Q: The target is a response regulatory domain-containing protein from Betaproteobacteria: MSSARATDPPPGTLNCFLVEDSPLIRENLIATLQEMLDLEVVGQAEDEAGALRWLHDEAVPCDIVIIDIFLKRGTGLSLLPKARLLQPEAKLVVLSNYATADMRRRCAELGADRVFDKSSELDELIAYCLDLASSRA

The starting binder is a nanobody: QLQLVESGGGLVQAGGSLRLSCTASGSVRVAGWFRQGPGKEREFVAYIDLFEDEIYYADSVKGRFTISRDNAKNTLYLQMNSLKSEDTAVYYCAATGANPNKRAVWGKGTRVTVSS

Backbone model:
């Protein structure tokens, strides 16, 4: 489906930017999101540097930014306040294998709108995106 | 409520310099400058993450613009050198507070006009 003009996206289609360092996880997430939702991944990145380059130089307005947090380094956490500034209308969502209560609190303090556990809350992420699509249609 | 006040805009000849200031009424985590030229969409210019001490510039301004801060005055600066006609725009300061779970706050803007 390539008939929409660049300035007139289809109603109800979510524009998503995805940050995930694992190519396999990233490909699977994109496939799942696009299968279950009317959603277009308008950009993707593997790390903070790539995400900032996209946000600085290539960005289009997003409805949702999904960031997978890397536990060994805080690069995903530090991206949240920058993404809040650079995508002011987007919902900032963290997707993490380690969504403890402390991690959820830290992400919220840094600007996340929601945090979902990658292993147990993907259905909740889908439901959130469906609600978002309805409110933005 | 975090508030931002820009100053320092004006008319300058091409090749000249200006320094913009943005004073915040409260604690700031990430702050930066955006601009909107005539008939154009607003675009990113530069930002600083005050907690990570990181600075980023748009490609169009790298080497010509420098962002800096004075923490005692709670003020962000944009030093603009080697100005070009395409730098003509309203420049906006924007920031997230120390608790950035709220939307970014924007100033009213300050106009910079670069004449040939």
């Amino acid at each position: 489906m390539s008939s929409a003009r660049a300035t007139d996206p289809p109603p109800g289609t979510l524009n998503c930017f995805l940050v995930e360092d694992s190519p396999l996880i990233r490909e699977n997430l994109i496939a799942t999101l696009q299968e279950m939702l009317d959603l277009e991944v308008v950009g993707q990145a593997e790390d903070e540097a790539g995400a900032l380059r996209w946000l600085h130089d290539e960005a289009v307005p997003c409805d949702i930014v999904i960031i997978d947090i890397f536990l060994k380094r805080g690069t995903g956490l530090s991206l949240l306040p920058k993404a809040r500034l650079l995508q002011p209308e987007a919902k900032l969502v963290v997707l993490s294998n380690y969504a403890t209560a402390d991690m959820r609190r830290r992400c919220a303090e840094l600007g996340a709108d929601r945090v979902f556990d990658k292993s147990s809350e993907l259905d909740e992420l889908i439901a959130y995106c469906l609600d978002l699509a309805s409110s933005r249609a | 409520q975090l508030q931002l006040v820009e100053s320092g805009g004006g008319l300058v000849q091409a090749g000249g310099s200006l320094r913009l200031s943005c004073t915040a009424s409260g604690s700031v985590r990430v702050a930066g400058w955006f601009r909107q030229g005539p008939g154009k969409e607003r675009e990113f210019v530069a930002y600083i993450d005050l907690f990570e001490d990181e600075i980023y510039y748009a490609d169009s301004v790298k080497g010509r613009f420098t962002i800096s801060r004075d923490n005692a005055k709670n003020t962000l600066y944009l030093q603009m050198n080697s100005l070009k006609s395409e730098d003509t725009a309203v420049y906006y300061c924007a920031a997230t507070g120390a608790n950035p779970n709220k939307r970014a706050v924007w100033g009213k803007g300050t106009r910079v006009t670069v004449s040939s």

Where do they meet?

A: Mostly on the target's helices. Numbering each chain sequentially, binder F34, F44 and Y47 cover a patch formed by target H56, L85 and L86, while binder D49 and E54 form salt bridges with target K82. The binder's CDR3 loop lies near target R84, E109 and L110. All structures and binding effects here are computed, not measured.

Q: What does the first step, V28T+N101P in the binder, do?

A: It ranks about the same, so the starting design stays. Position 28 has no stable contact either way. Proline rests against target E109 and G111, which asparagine only grazes, without evident benefit.

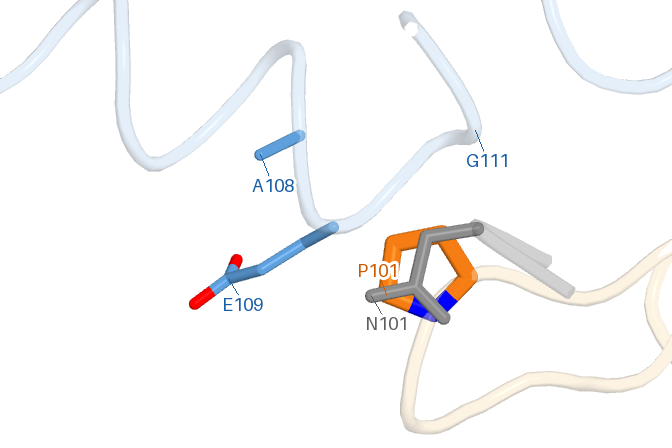
N101P near target A108, E109 and G111, with the old side chain gray, the new one orange and target residues blue. Only one of the repeated predictions is pictured each time, with dashes for its possible hydrogen bonds; a bond that most other predictions lack is treated as absent in the text.

Q: And P100D, in CDR3?

A: It is predicted to bind better and becomes the best design so far. Aspartate gives up proline's contacts with target E109 and L110, but neighboring binder N101 now hydrogen-bonds to the E109 backbone and leans on L110. The benefit may come from letting the loop settle differently.

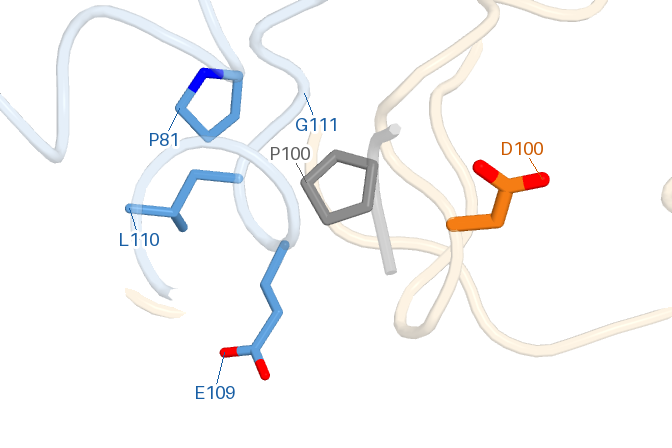
P100D with target P81, E109, L110 and G111.

Q: What if A104R is added?

A: That ranks worse and is dropped. Arginine reaches target P88 as well as R84, but binder K102 loses its backbone hydrogen bond to R84, and binder Y47 its packing against target H56. A long, positive side chain beside the target's arginine plausibly disturbs the fit.

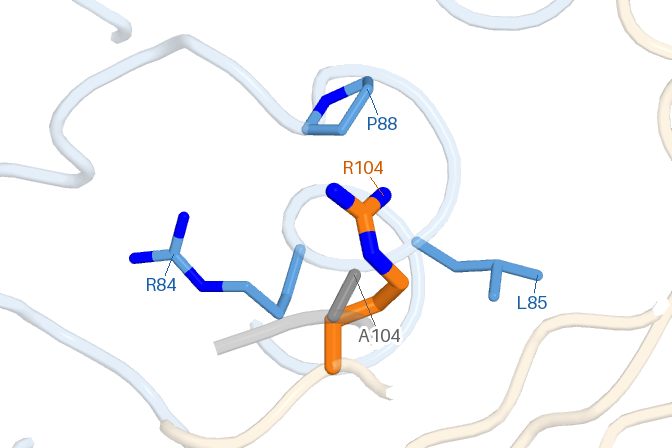
A104R beside target R84, L85 and P88.

Q: How about D49Q+A94L?

A: Predicted binding is far worse, so neither is kept. Glutamine lacks the charge that pairs binder D49 with target K82, and leucine adds bulk where alanine skims target L85. Either could be responsible, and the variant has no reliable modelled arrangement to inspect.

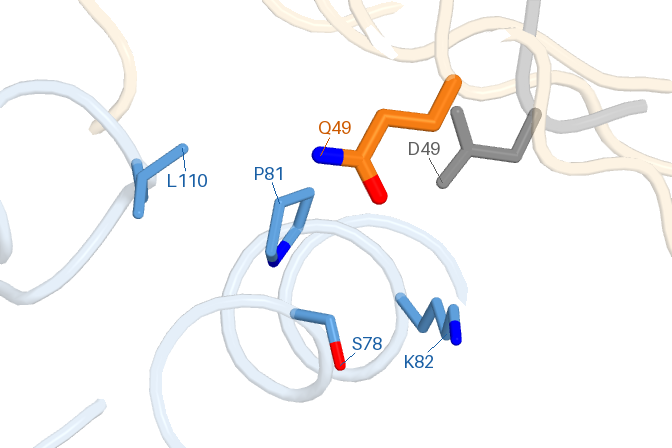
D49Q with target S78, P81, K82 and L110.

Q: What happens with R29V+V30K, in CDR1?

A: The pair ranks far worse and is discarded. Beforehand, both positions touch target P81, and binder V30 also meets target L85. Burying a charged lysine on that nonpolar surface could be costly, but the new placement is uncertain and R29V may contribute.

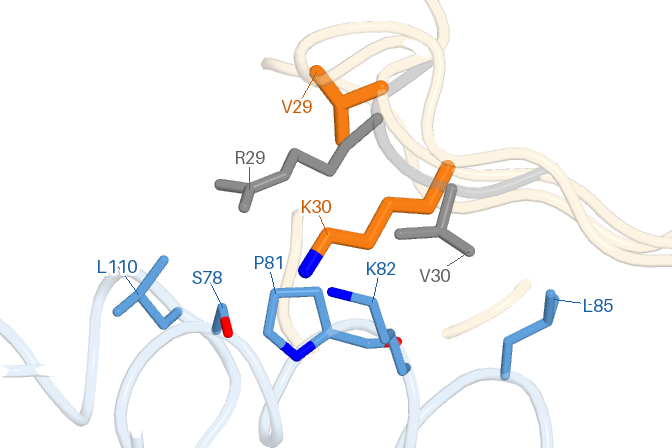
R29V+V30K laid onto the earlier design's pose, near target P81, K82 and L85.

Q: And R103K?

A: The ranking is essentially unchanged, and arginine stays. Both side chains are positive and only brush target R84.

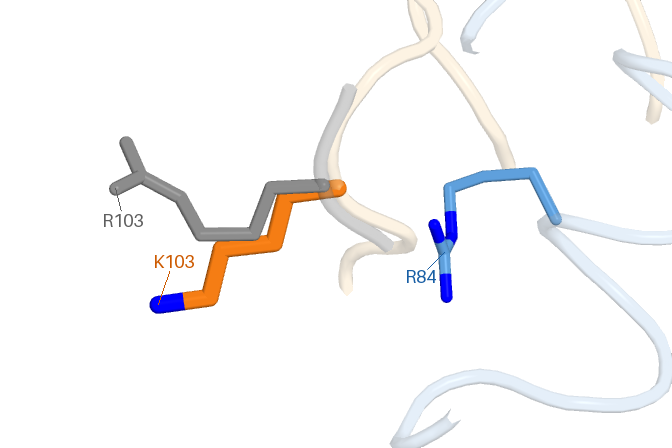
R103K beside target R84.

Q: What does E52H+N101F do?

A: It is predicted to destabilize the complex greatly and is set aside. Histidine makes fuller contact with target S78. Phenylalanine lies against target E109 and L110, but its ring cannot supply asparagine's hydrogen bond to the E109 backbone. The two mutations' effects cannot be separated.

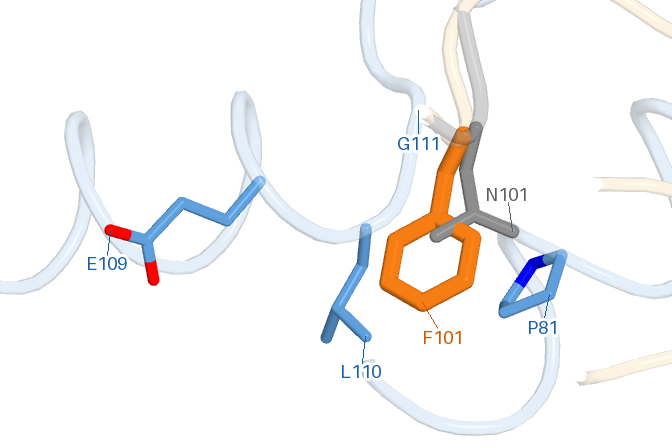
N101F with target P81, E109, L110 and G111.

Q: And Y56T+N101W?

A: This step ranks worse and is not kept. Threonine still touches target H56 but loses tyrosine's hydrogen bond to target D57. Tryptophan meets target E109 and L110 without the backbone hydrogen bond, and binder Y47 slips off target L85 and L86. Large rings at binder position 101 may fit poorly, though neither appears alone.

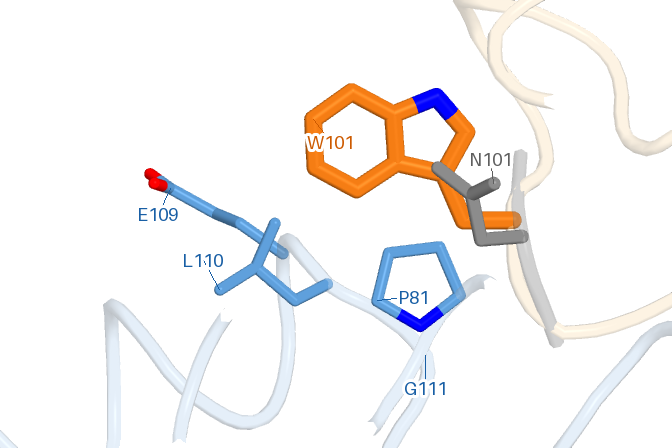
N101W with target P81, E109, L110 and G111.

Q: How does N101P+R103K fare?

A: It ranks about level, so the best design so far still carries only P100D. Proline sits against target E109 and G111, while lysine stays at the fringe of target R84. Binder T96 gains contact with target L85, and binder K102 with target G111. The hydrogen bond to target E109 disappears here too, suggesting it is dispensable or can be compensated.

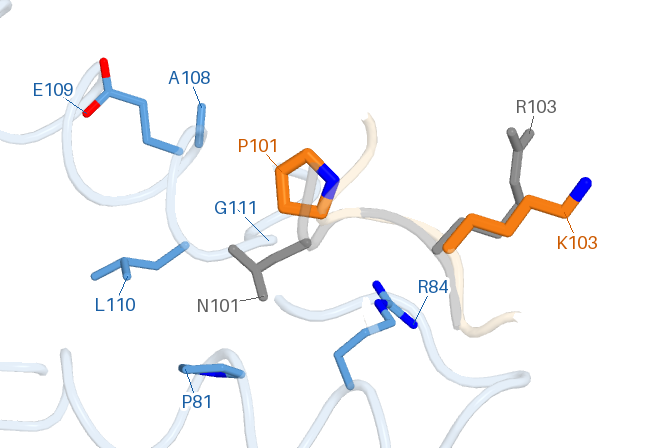
N101P+R103K near target R84, E109 and G111.

Q: And R103Y?

A: Predicted binding hardly changes, so arginine remains. Tyrosine also just skims target R84, which may explain why trading a charge for a ring matters so little.

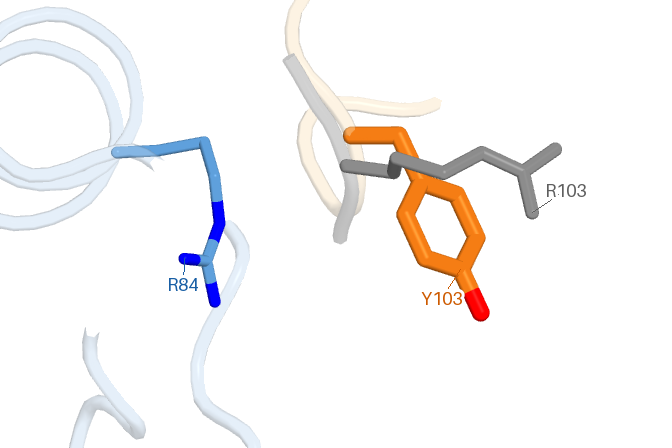
R103Y beside target R84.

Q: What about R29Y+T96V?

A: The pair is predicted to stabilize the complex, and both carry forward. Tyrosine keeps the contact with target P81, reaches target L110 and hydrogen-bonds to the backbone of target E109. Valine swaps threonine's hydroxyl for a methyl and touches target L85 as well as R84. Both plausibly suit the nonpolar parts of this surface. Elsewhere, binder F51 meets target S78, and binder N101 and K102 meet target G111, although binder E54 loses its salt bridge.

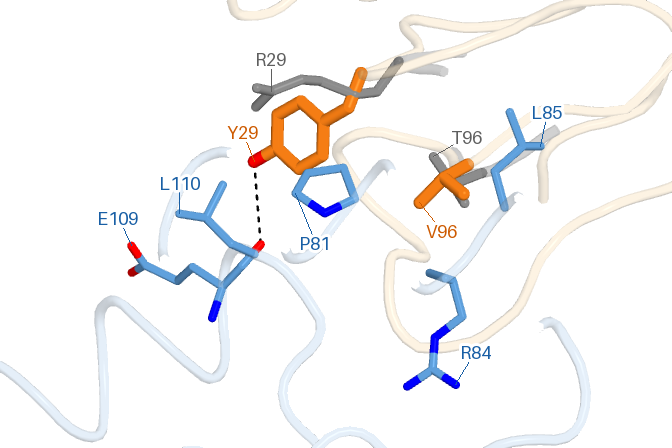
R29Y+T96V with target P81, R84, L85, E109 and L110.

Q: How does Y47F+N101R compare?

A: It is predicted to bind far worse and is dropped. Phenylalanine lacks the hydroxyl that bonds to target H56, and the long arginine replaces an asparagine hydrogen-bonded to the backbone of target E109 and G111. Without a dependable modelled complex, the cause stays unclear.

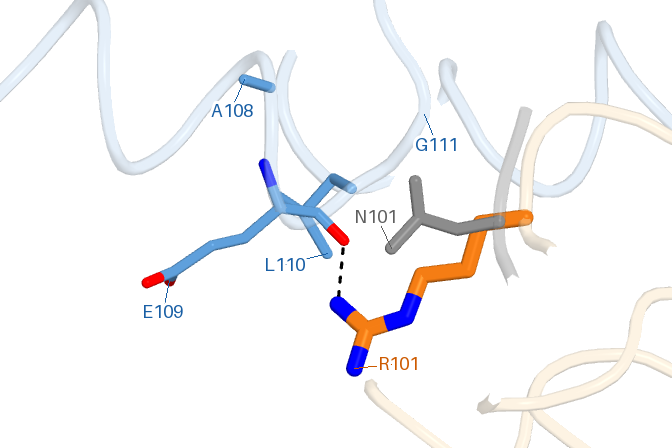
N101R near target A108, E109, L110 and G111.

Q: And N101P+K102R?

A: This ranks better and becomes the best design so far. Proline keeps touching target L110 and G111 but gives up asparagine's hydrogen bonds. Arginine, like lysine, meets target G111 and bonds through its backbone to target R84. These contacts do not explain the gain.

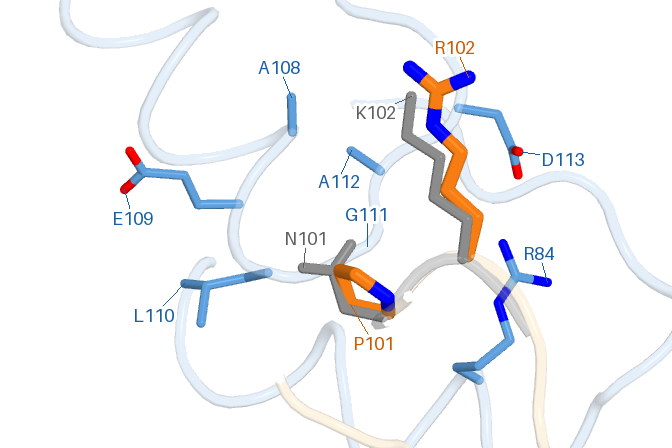
N101P+K102R with target R84, L110, G111, A112 and D113.

Q: What happens with F51N+A104V?

A: The variant is predicted to bind better, and both mutations stay. Asparagine loses most of phenylalanine's contact with target L110, while valine nestles against target R84, L85 and P88, where alanine made little contact. Binder E52 also settles against target S78. A compact, uncharged side chain may suit binder position 104, though F51N could contribute.

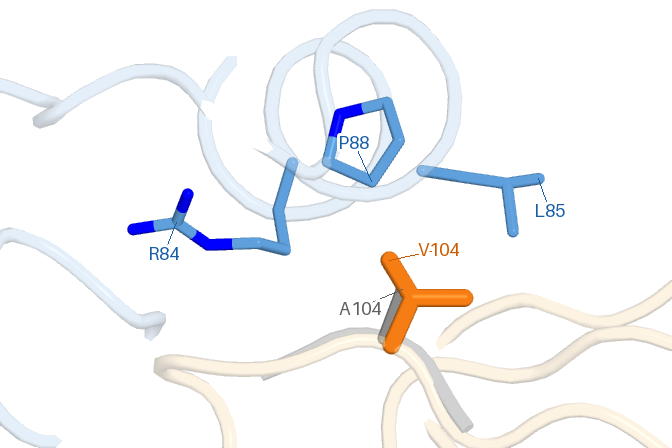
A104V beside target R84, L85 and P88.

Q: And Y56G+R103Y?

A: It ranks about the same and is not kept. Glycine abandons target L52 and H56, and the new tyrosine only brushes target R84. Binder Y47 loses its hydrogen bond and its contacts with target L85 and L86. Binder V30 and E54 gain contact with target K82, perhaps compensating, although E54 also nears the like-charged target E48.

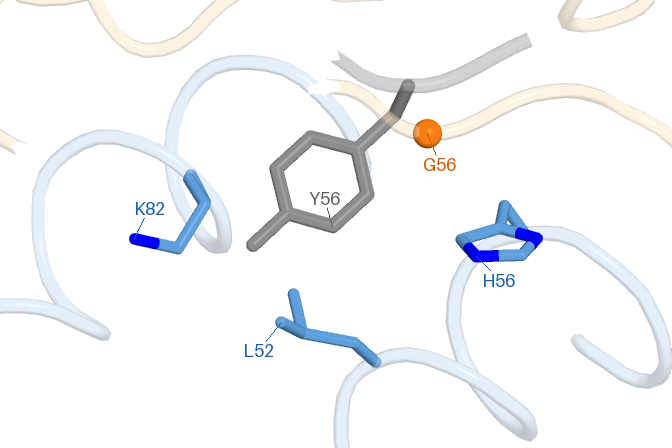
Y56G near target L52, H56 and K82.

Q: Which design is best overall?

A: The one carrying R29Y+F51N+T96V+P100D+N101P+K102R+A104V. It ranks far better than the start, and its interface is predicted with confidence: QLQLVESGGGLVQAGGSLRLSCTASGSVYVAGWFRQGPGKEREFVAYIDLNEDEIYYADSVKGRFTISRDNAKNTLYLQMNSLKSEDTAVYYCAAVGANDPRRVVWGKGTRVTVSS

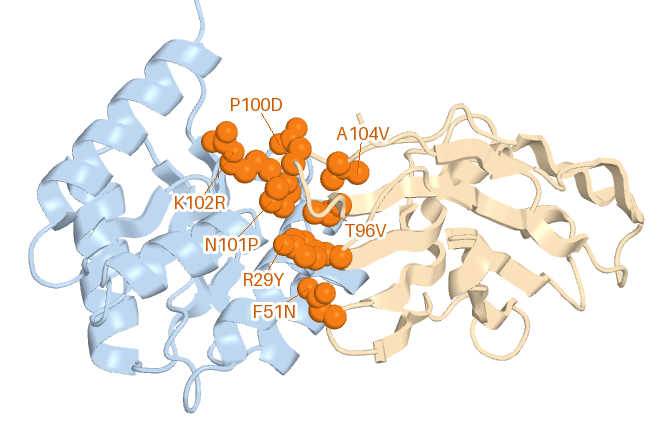
The final complex, target pale blue and binder pale orange, with side chains that differ from the start as orange spheres.

Q: What does this target want from a binder?

A: The predictions favor aromatic binder residues at 34, 44 and 47 over target H56, L85 and L86, with acidic binder D49 and E54 facing target K82. They favor valines at binder positions 30, 96 and 104 around target L85, and binder Y29 spanning target P81, E109 and L110. In CDR3 they favor D100, P101 and R102, though only P100D shows its benefit alone. Binder position 103 tolerates both lysine and tyrosine.

They disfavor arginine at binder position 104. Less certainly, because the mutations come in pairs, they argue against lysine at binder position 30, removing the charge at 49, and bulky side chains at 101.